# Editing a minibinder against a Nocardiopsis Mce-associated membrane protein

The target was an Mce-associated membrane protein from Nocardiopsis.

Target sequence: MAVTGCATDVSDPVSEPTRTPPALAAPASPSPEELALDAYRGMWGVVVEGSHEGAVGHPDLEEYASGQALELTTAMLHGAVATGEPATDPEVVDSDLTGSPATVSVEDCVDDSTWVVEDENEGMEGGSRLVAATVVANDGEWRVDDLWLESYGSC

Starting binder sequence: MTKEEIMRRAKELLERSDLTPEERERALFNAEQFYEILVSRNPETGEEIGRRVERFLRYLIRRRERRRR

Folding the sequences together gives this model.
Amino acid sequence: MAVTGCATDVSDPVSEPTRTPPALAAPASPSPEELALDAYRGMWGVVVEGSHEGAVGHPDLEEYASGQALELTTAMLHGAVATGEPATDPEVVDSDLTGSPATVSVEDCVDDSTWVVEDENEGMEGGSRLVAATVVANDGEWRVDDLWLESYGSC
Amino acid sequence: MTKEEIMRRAKELLERSDLTPEERERALFNAEQFYEILVSRNPETGEEIGRRVERFLRYLIRRRERRRR
């Protein structure tokens, strides 16, 4: 019964000295690009959470956004109640890690068709559009500093 | 202040910047999006909305000018 379930135990020569499973040995510390993507995703997470609650601003926005991005996301959270969430799939398209501040440029095809605002004034048409974000580091804290919204249909 | 006045001032601000015409169009579009968000969900006066739109644009312009250096 050598083929039943446990065949791996006998014919598995260990090429590496490690005995830990390769459970996605993620980097011991995240890269700047990963930290920037985490900040970008965190920003959307707070916006979505606040939108479900009909929040006016949200104290956690400042952990993930600054500058123009903070202005924009704060304005998104001004008491309107929404359901659902935008679909995001952000990608790093450029990095300048030697600047002051260091920056990471992110592009995202955001589909907000399922993120429905209860009290809508036609400001939200729904659909897919390209969002271009600049994430900056200050004292090791990554925050989205600006957001460029393209027209619906741009992606 | 009316939407027309706010957007006219936004356009004037962008025309004084070092942005390319394409960048100005993008920035103006984004300013209008921001205005629509503010007016739809915000009891602020038109003057306050106008100031926020202008601050929004100054952030975008300042970043672009810094990168071009």

Every structure and binding outcome described here was computed, and none was measured.

## 1. E23D and R52V

The binder's E23, on helix 2, only grazed target W148, while R52, on helix 3, formed a salt bridge with target E71. Predicted affinity fell with E23D and R52V together, so the starting design remained the parent sequence. The variant could not be placed reliably on the target. Losing the arginine may have mattered more than shortening a marginal acid, but the edits were not separated.

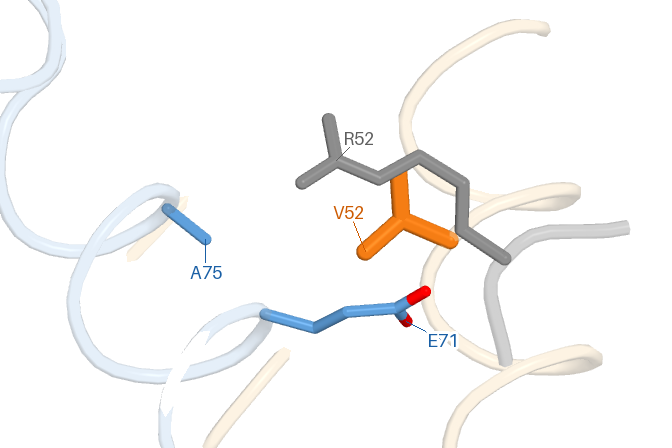
Binder edit R52V is shown near target E71 and A75, with the old side chain gray, the new one orange and target residues blue. Only one of the repeated predictions is pictured each time, with dashes for its possible hydrogen bonds; the text goes by what most predictions agree on, which may be fewer bonds.

## 2. S40R

S40R put a long, charged side chain on binder helix 2, where serine had no consistent target contact. The edit was computed to be neutral and was not kept. The arginine merely brushed target H78, apparently too lightly to matter.

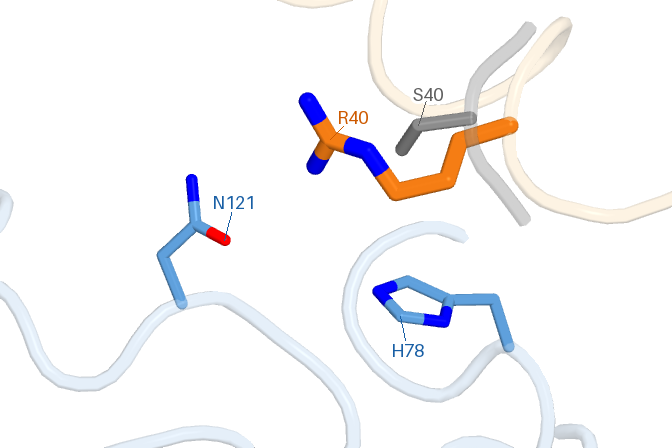
Binder edit S40R is shown with target H78 and N121.

## 3. R63Q

On binder helix 3, R63 lay against target T134 and D145 and formed salt bridges with D145 and D146. R63Q was predicted to improve binding greatly, and this variant became the parent sequence.

The glutamine packed against target D145 and hydrogen-bonded to it, while binder R55 gained packing with target E71. Salt bridges must repay the cost of stripping water from charged groups and immobilizing a long side chain, so a shorter, neutral donor may have fitted here at less cost.

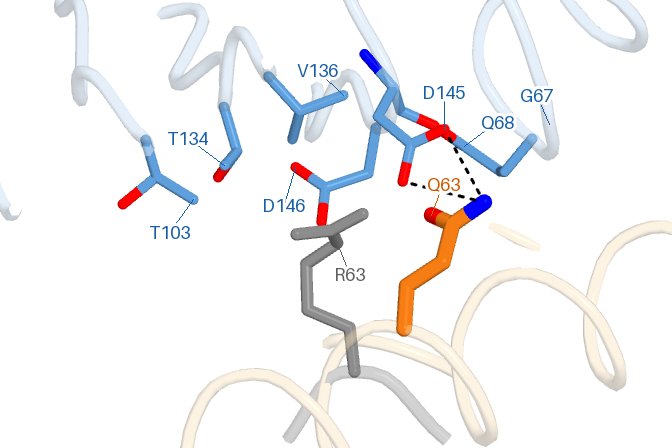
Binder edit R63Q is shown with target residues including T134, D145 and D146.

## 4. A31G

A31G removed a methyl group from binder helix 2, at a position with no lasting target contact. Predicted affinity rose, and the edit was carried forward.

The glycine made no steady contact either. Elsewhere, binder R52 regained its salt bridge with target E71, and binder Y59 gained packing and a hydrogen bond with target D145. Binder R55 and Y59 both stopped packing against target E71. A small adjustment of the helices could explain this indirect effect, although glycine usually costs helix stability.

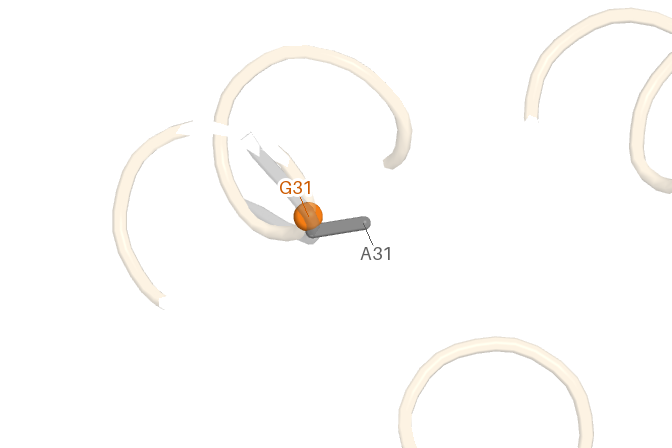
Binder edit A31G is shown, with no target residue near enough to draw.

## 5. I37L

Binder I37, on helix 2, rested against target A75 and M76. Swapping it for its isomer, I37L, was computed to be strongly unfavorable, and the edit was dropped. Leucine touched the same residues, so the contacts did not explain the loss.

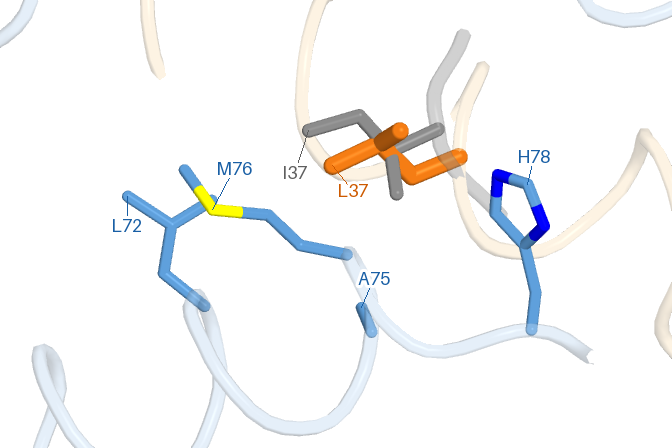
Binder edit I37L is shown with target L72, A75, M76 and H78.

## 6. R52I

R52I replaced the binder arginine paired with target E71 by a branched hydrophobic residue. Predicted affinity fell sharply, and the parent sequence stayed. No dependable binding arrangement emerged, as in the variant containing R52V. Both edits removed a positive charge near E71 and introduced a β-branched residue, which helices tend to disfavor. Either effect could have contributed.

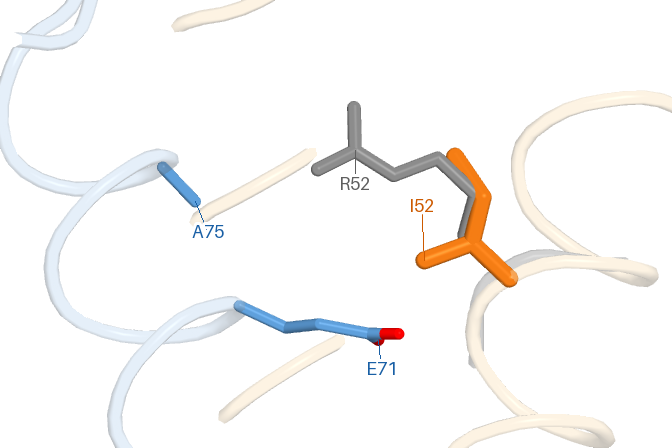
Binder edit R52I is shown beside target E71 and A75.

## 7. S40P

In the parent sequence, binder S40 now lightly touched target H78. S40P was predicted to impair binding severely and was discarded.

The proline had no stable target contact. Binder R41 gained a hydrogen bond to target H78, but binder Y59 lost its packing and hydrogen bond with target D145. Proline cannot donate a backbone hydrogen bond, so it may have distorted helix 2 and shifted distant contacts.

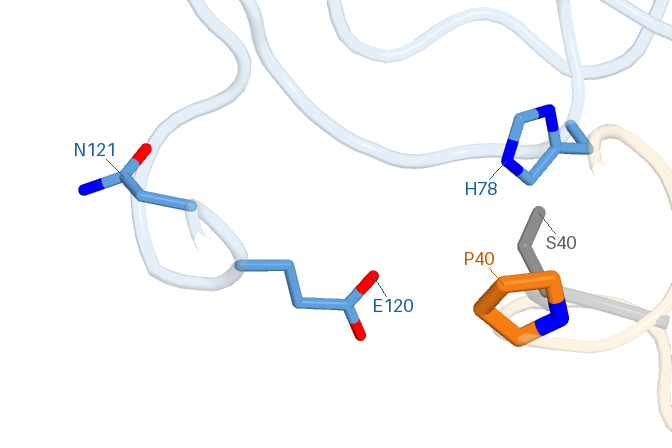
Binder edit S40P is shown with target H78, E120 and N121.

## 8. R26I

R26, on binder helix 2, lay against target W148 and formed a salt bridge with target E150. With R26I, predicted affinity fell steeply, so arginine was retained. Isoleucine still packed against both residues but could not form the salt bridge. This suggested that the site needed the arginine's charged tip as well as its hydrocarbon stem.

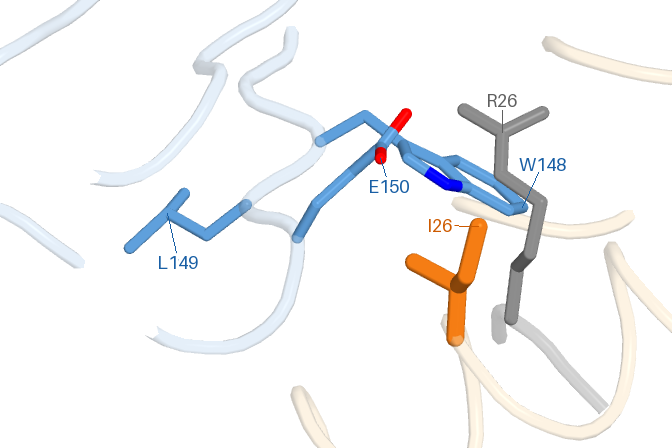
Binder edit R26I is shown with target W148, L149 and E150.

## 9. F34Y

F34Y added a hydroxyl to the binder helix 2 ring that sat against target E71, L72 and A75. The edit was computed to be highly unfavorable and was left behind. The variant had no reliable placement from which to read contacts. Possibly the hydroxyl lacked room, or would have been buried without a hydrogen-bonding partner.

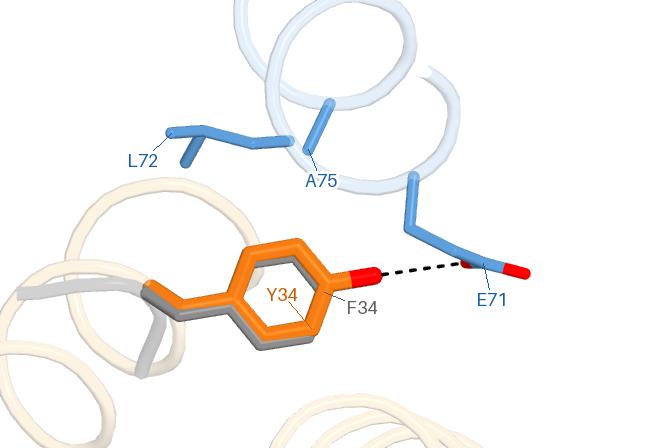
Binder edit F34Y is shown with target E71, L72 and A75.

## 10. R26V and R67V

Two binder arginines became valine. R26 had engaged target W148 and E150, while R67, on helix 3, had packing and a hydrogen bond with target T134 and a salt bridge with target D146. The pair was predicted to impair binding greatly, and neither edit was kept.

The modelled complex was too uncertain to interpret. Valine could reproduce neither arginine's polar interactions, a plausible cause given R26I, though each edit's share was unknown.

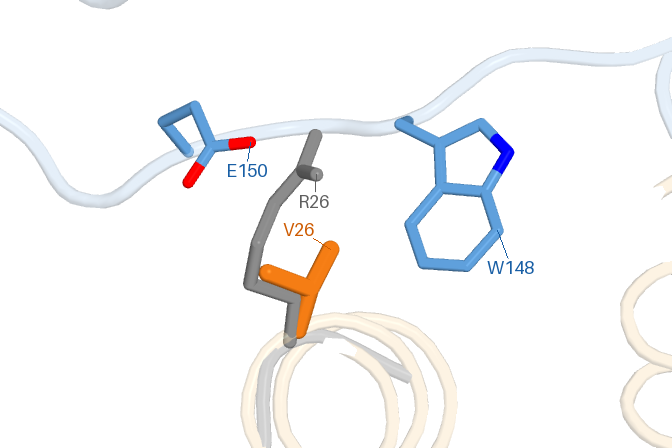
Binder edit R26V is shown near target W148 and E150, with the variant overlaid on the earlier design's pose.

## 11. S40M

S40M placed a flexible, nonpolar side chain where the binder's serine skimmed target H78. A large fall in predicted affinity followed, leaving the parent sequence unchanged.

Methionine also just skimmed H78, and binder Q33 gained a hydrogen bond to the backbone of target L149. These contacts did not account for the result. Size alone seemed an unlikely cause, since arginine had been tolerated in the starting design.

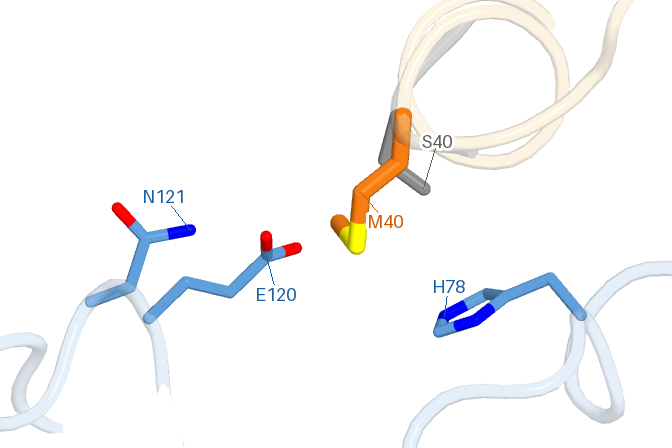
Binder edit S40M is shown near target H78, E120 and N121.

## 12. R67H

R67H changed only the binder arginine that contacted target T134 and D146. It was computed to be very unfavorable and was not adopted.

Histidine made only glancing contact with target T103, T134 and V136. Binder Y59 traded its contacts with target D145 for packing against target E71, and binder L60 came away from target D146. Being shorter and mostly uncharged, histidine probably could not secure this end of helix 3.

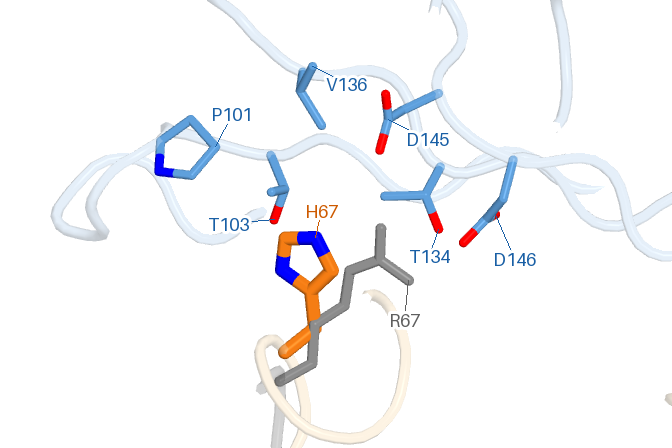
Binder edit R67H is shown with target residues including T103, T134, V136 and D146.

## 13. R55N and F56S

On binder helix 3, R55 formed a salt bridge with target E71, and F56 covered target Q68 and L72. Together, R55N and F56S were predicted to impair binding heavily, and both were dropped.

Asparagine made no persistent contact, serine scarcely reached target Q68, and binder F34 lost its packing against target A75. Removing the ring may have opened a gap in the nonpolar interface, but this variant could not distinguish that from the lost charge.

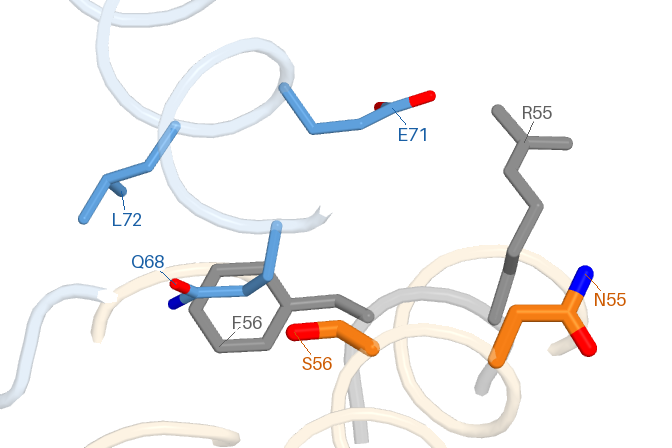
Binder edits F56S and R55N are shown with target Q68, E71 and L72.

## 14. S40R and Y59L

S40R returned, this time with Y59L. Binder S40 had grazed target H78, while Y59 had packed against target G67, Q68 and D145 and hydrogen-bonded to D145. Predicted affinity rose, and both edits entered the parent sequence.

Leucine kept the packing with target G67 and Q68, and R40 only brushed target E122. Binder Q63 gained packing with target T134 and D146, and binder R66 formed a salt bridge with target D145. In exchange, binder R52 lost its salt bridge to target E71, and target D146 lost its packing with binder L60 and its salt bridge with binder R67.

The smaller leucine may have let helix 3 settle differently. The earlier neutral result for S40R pointed toward Y59L, but it came from a different parent sequence, so the credit belonged to the pair.

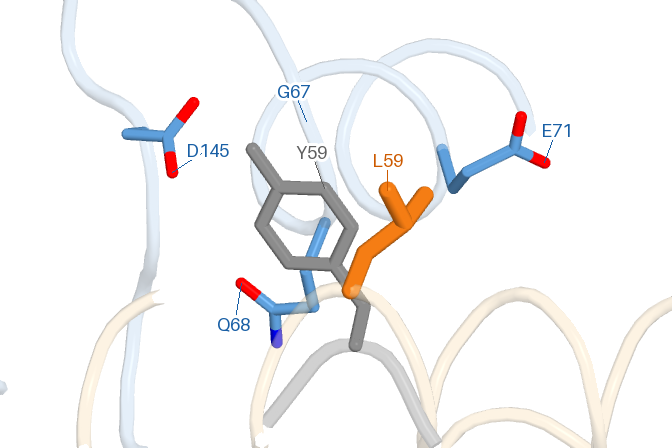
Binder edit Y59L is shown with target G67, Q68, E71 and D145.

## 15. Q33E and I37L

On binder helix 2, Q33 hydrogen-bonded to target R129, and I37 still lay against target A75 and M76. Combining Q33E with I37L left predicted affinity about level, and the parent sequence stayed.

Glutamate formed a salt bridge with target R129, leucine kept the isoleucine's contacts, and binder R66 lost its bridge to target D145. Since I37L alone had been strongly unfavorable, either the new charge pair offset it or the updated parent sequence accommodated leucine better.

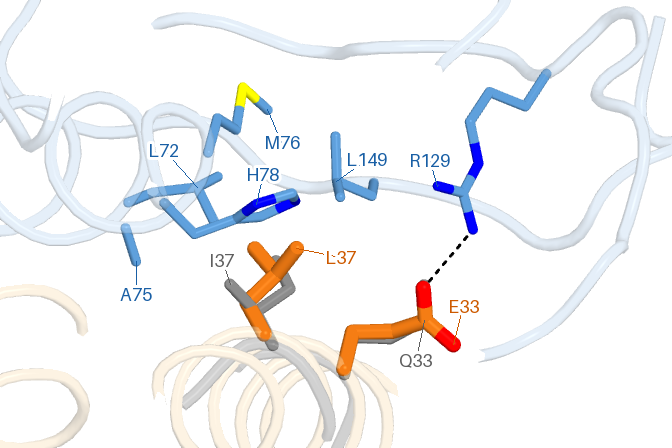
Binder edits I37L and Q33E are shown with target residues including A75, M76 and R129.

## 16. L28F and R62E

Binder L28, on helix 2, had no regular target contact, and R62, on helix 3, only just reached target G67 and D145. L28F with R62E was predicted to leave binding essentially unchanged, and neither was carried forward. The new side chains made no steady target contacts, suggesting that both positions lay outside the working interface.

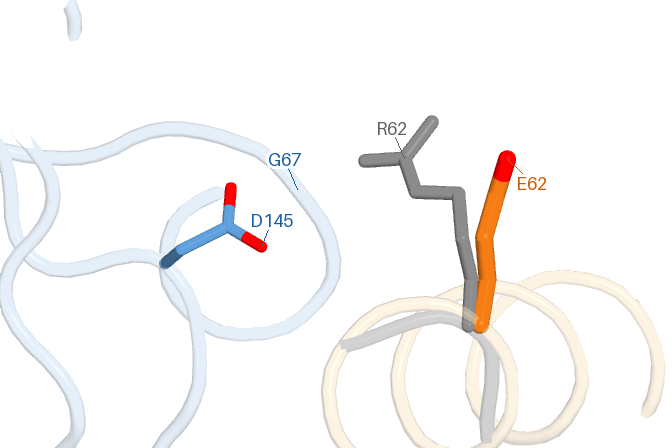
Binder edit R62E is shown near target G67 and D145.

## 17. A27M and R55Q

Binder A27, on helix 2, sat against target W148, and R55 remained paired with target E71. A27M plus R55Q was computed to be roughly neutral and was not kept.

Methionine still packed against W148, while Q55 had no lasting contact. Binder Q63 exchanged its packing with target T134 and D146 for hydrogen bonds to the backbones of target Q68 and D145, and binder R67 gained a salt bridge with D145. The R55 bridge was perhaps dispensable, or these changes compensated for it.

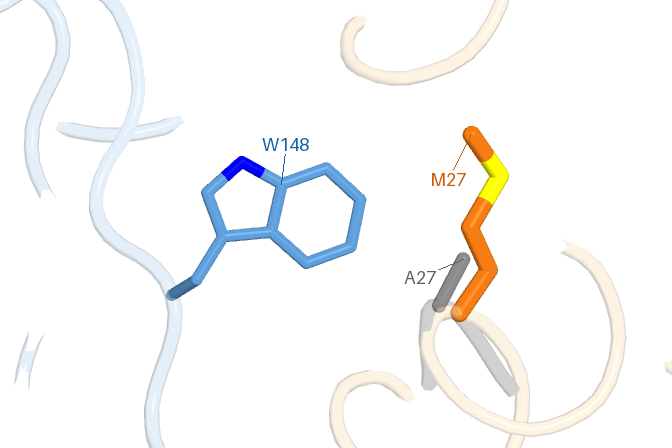
Binder edit A27M is shown beside target W148.

## What the predictions favored for this target

The best design was variant 14, carrying A31G, S40R, Y59L and R63Q, with predicted binding far better than at the start.

Final binder sequence: MTKEEIMRRAKELLERSDLTPEERERALFNGEQFYEILVRRNPETGEEIGRRVERFLRLLIRQRERRRR

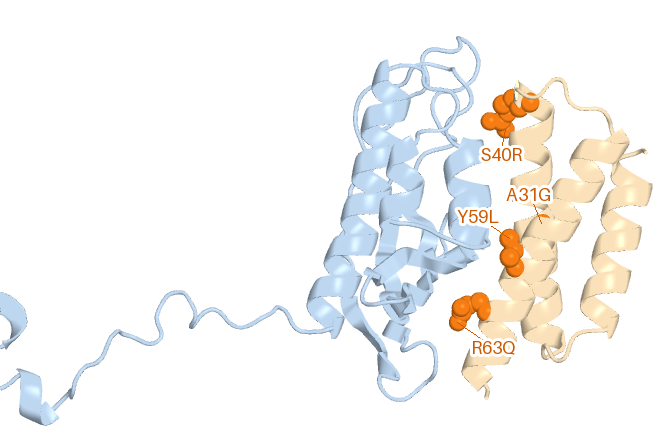
The final complex is shown with the target pale blue, the binder pale orange and the side chains that differ from the start as orange spheres.

The predictions favored nonpolar binder side chains along the target's G67 to M76 stretch: phenylalanine at 34 and 56, isoleucine as the safer choice at 37, and leucine at 59, tested only alongside R40. Binder R26, A27, N30, L60 and R64 surrounded target W148, with R26 also pairing with target E150 and N30 hydrogen-bonding to the backbone of target L149. Positions 30, 60 and 64 were never varied.

Near target D145 and D146, neutral glutamine was preferred over arginine at binder position 63. Arginine was favored at 67, where it finally reached target D94, S105 and T134. It was also the safer residue at 52, even though its salt bridge did not persist.

The predictions argued against β-branched hydrophobic residues at binder positions 26 and 52, histidine at 67, tyrosine at 34, proline or methionine at 40, and shrinking 55 and 56 together to small polar residues.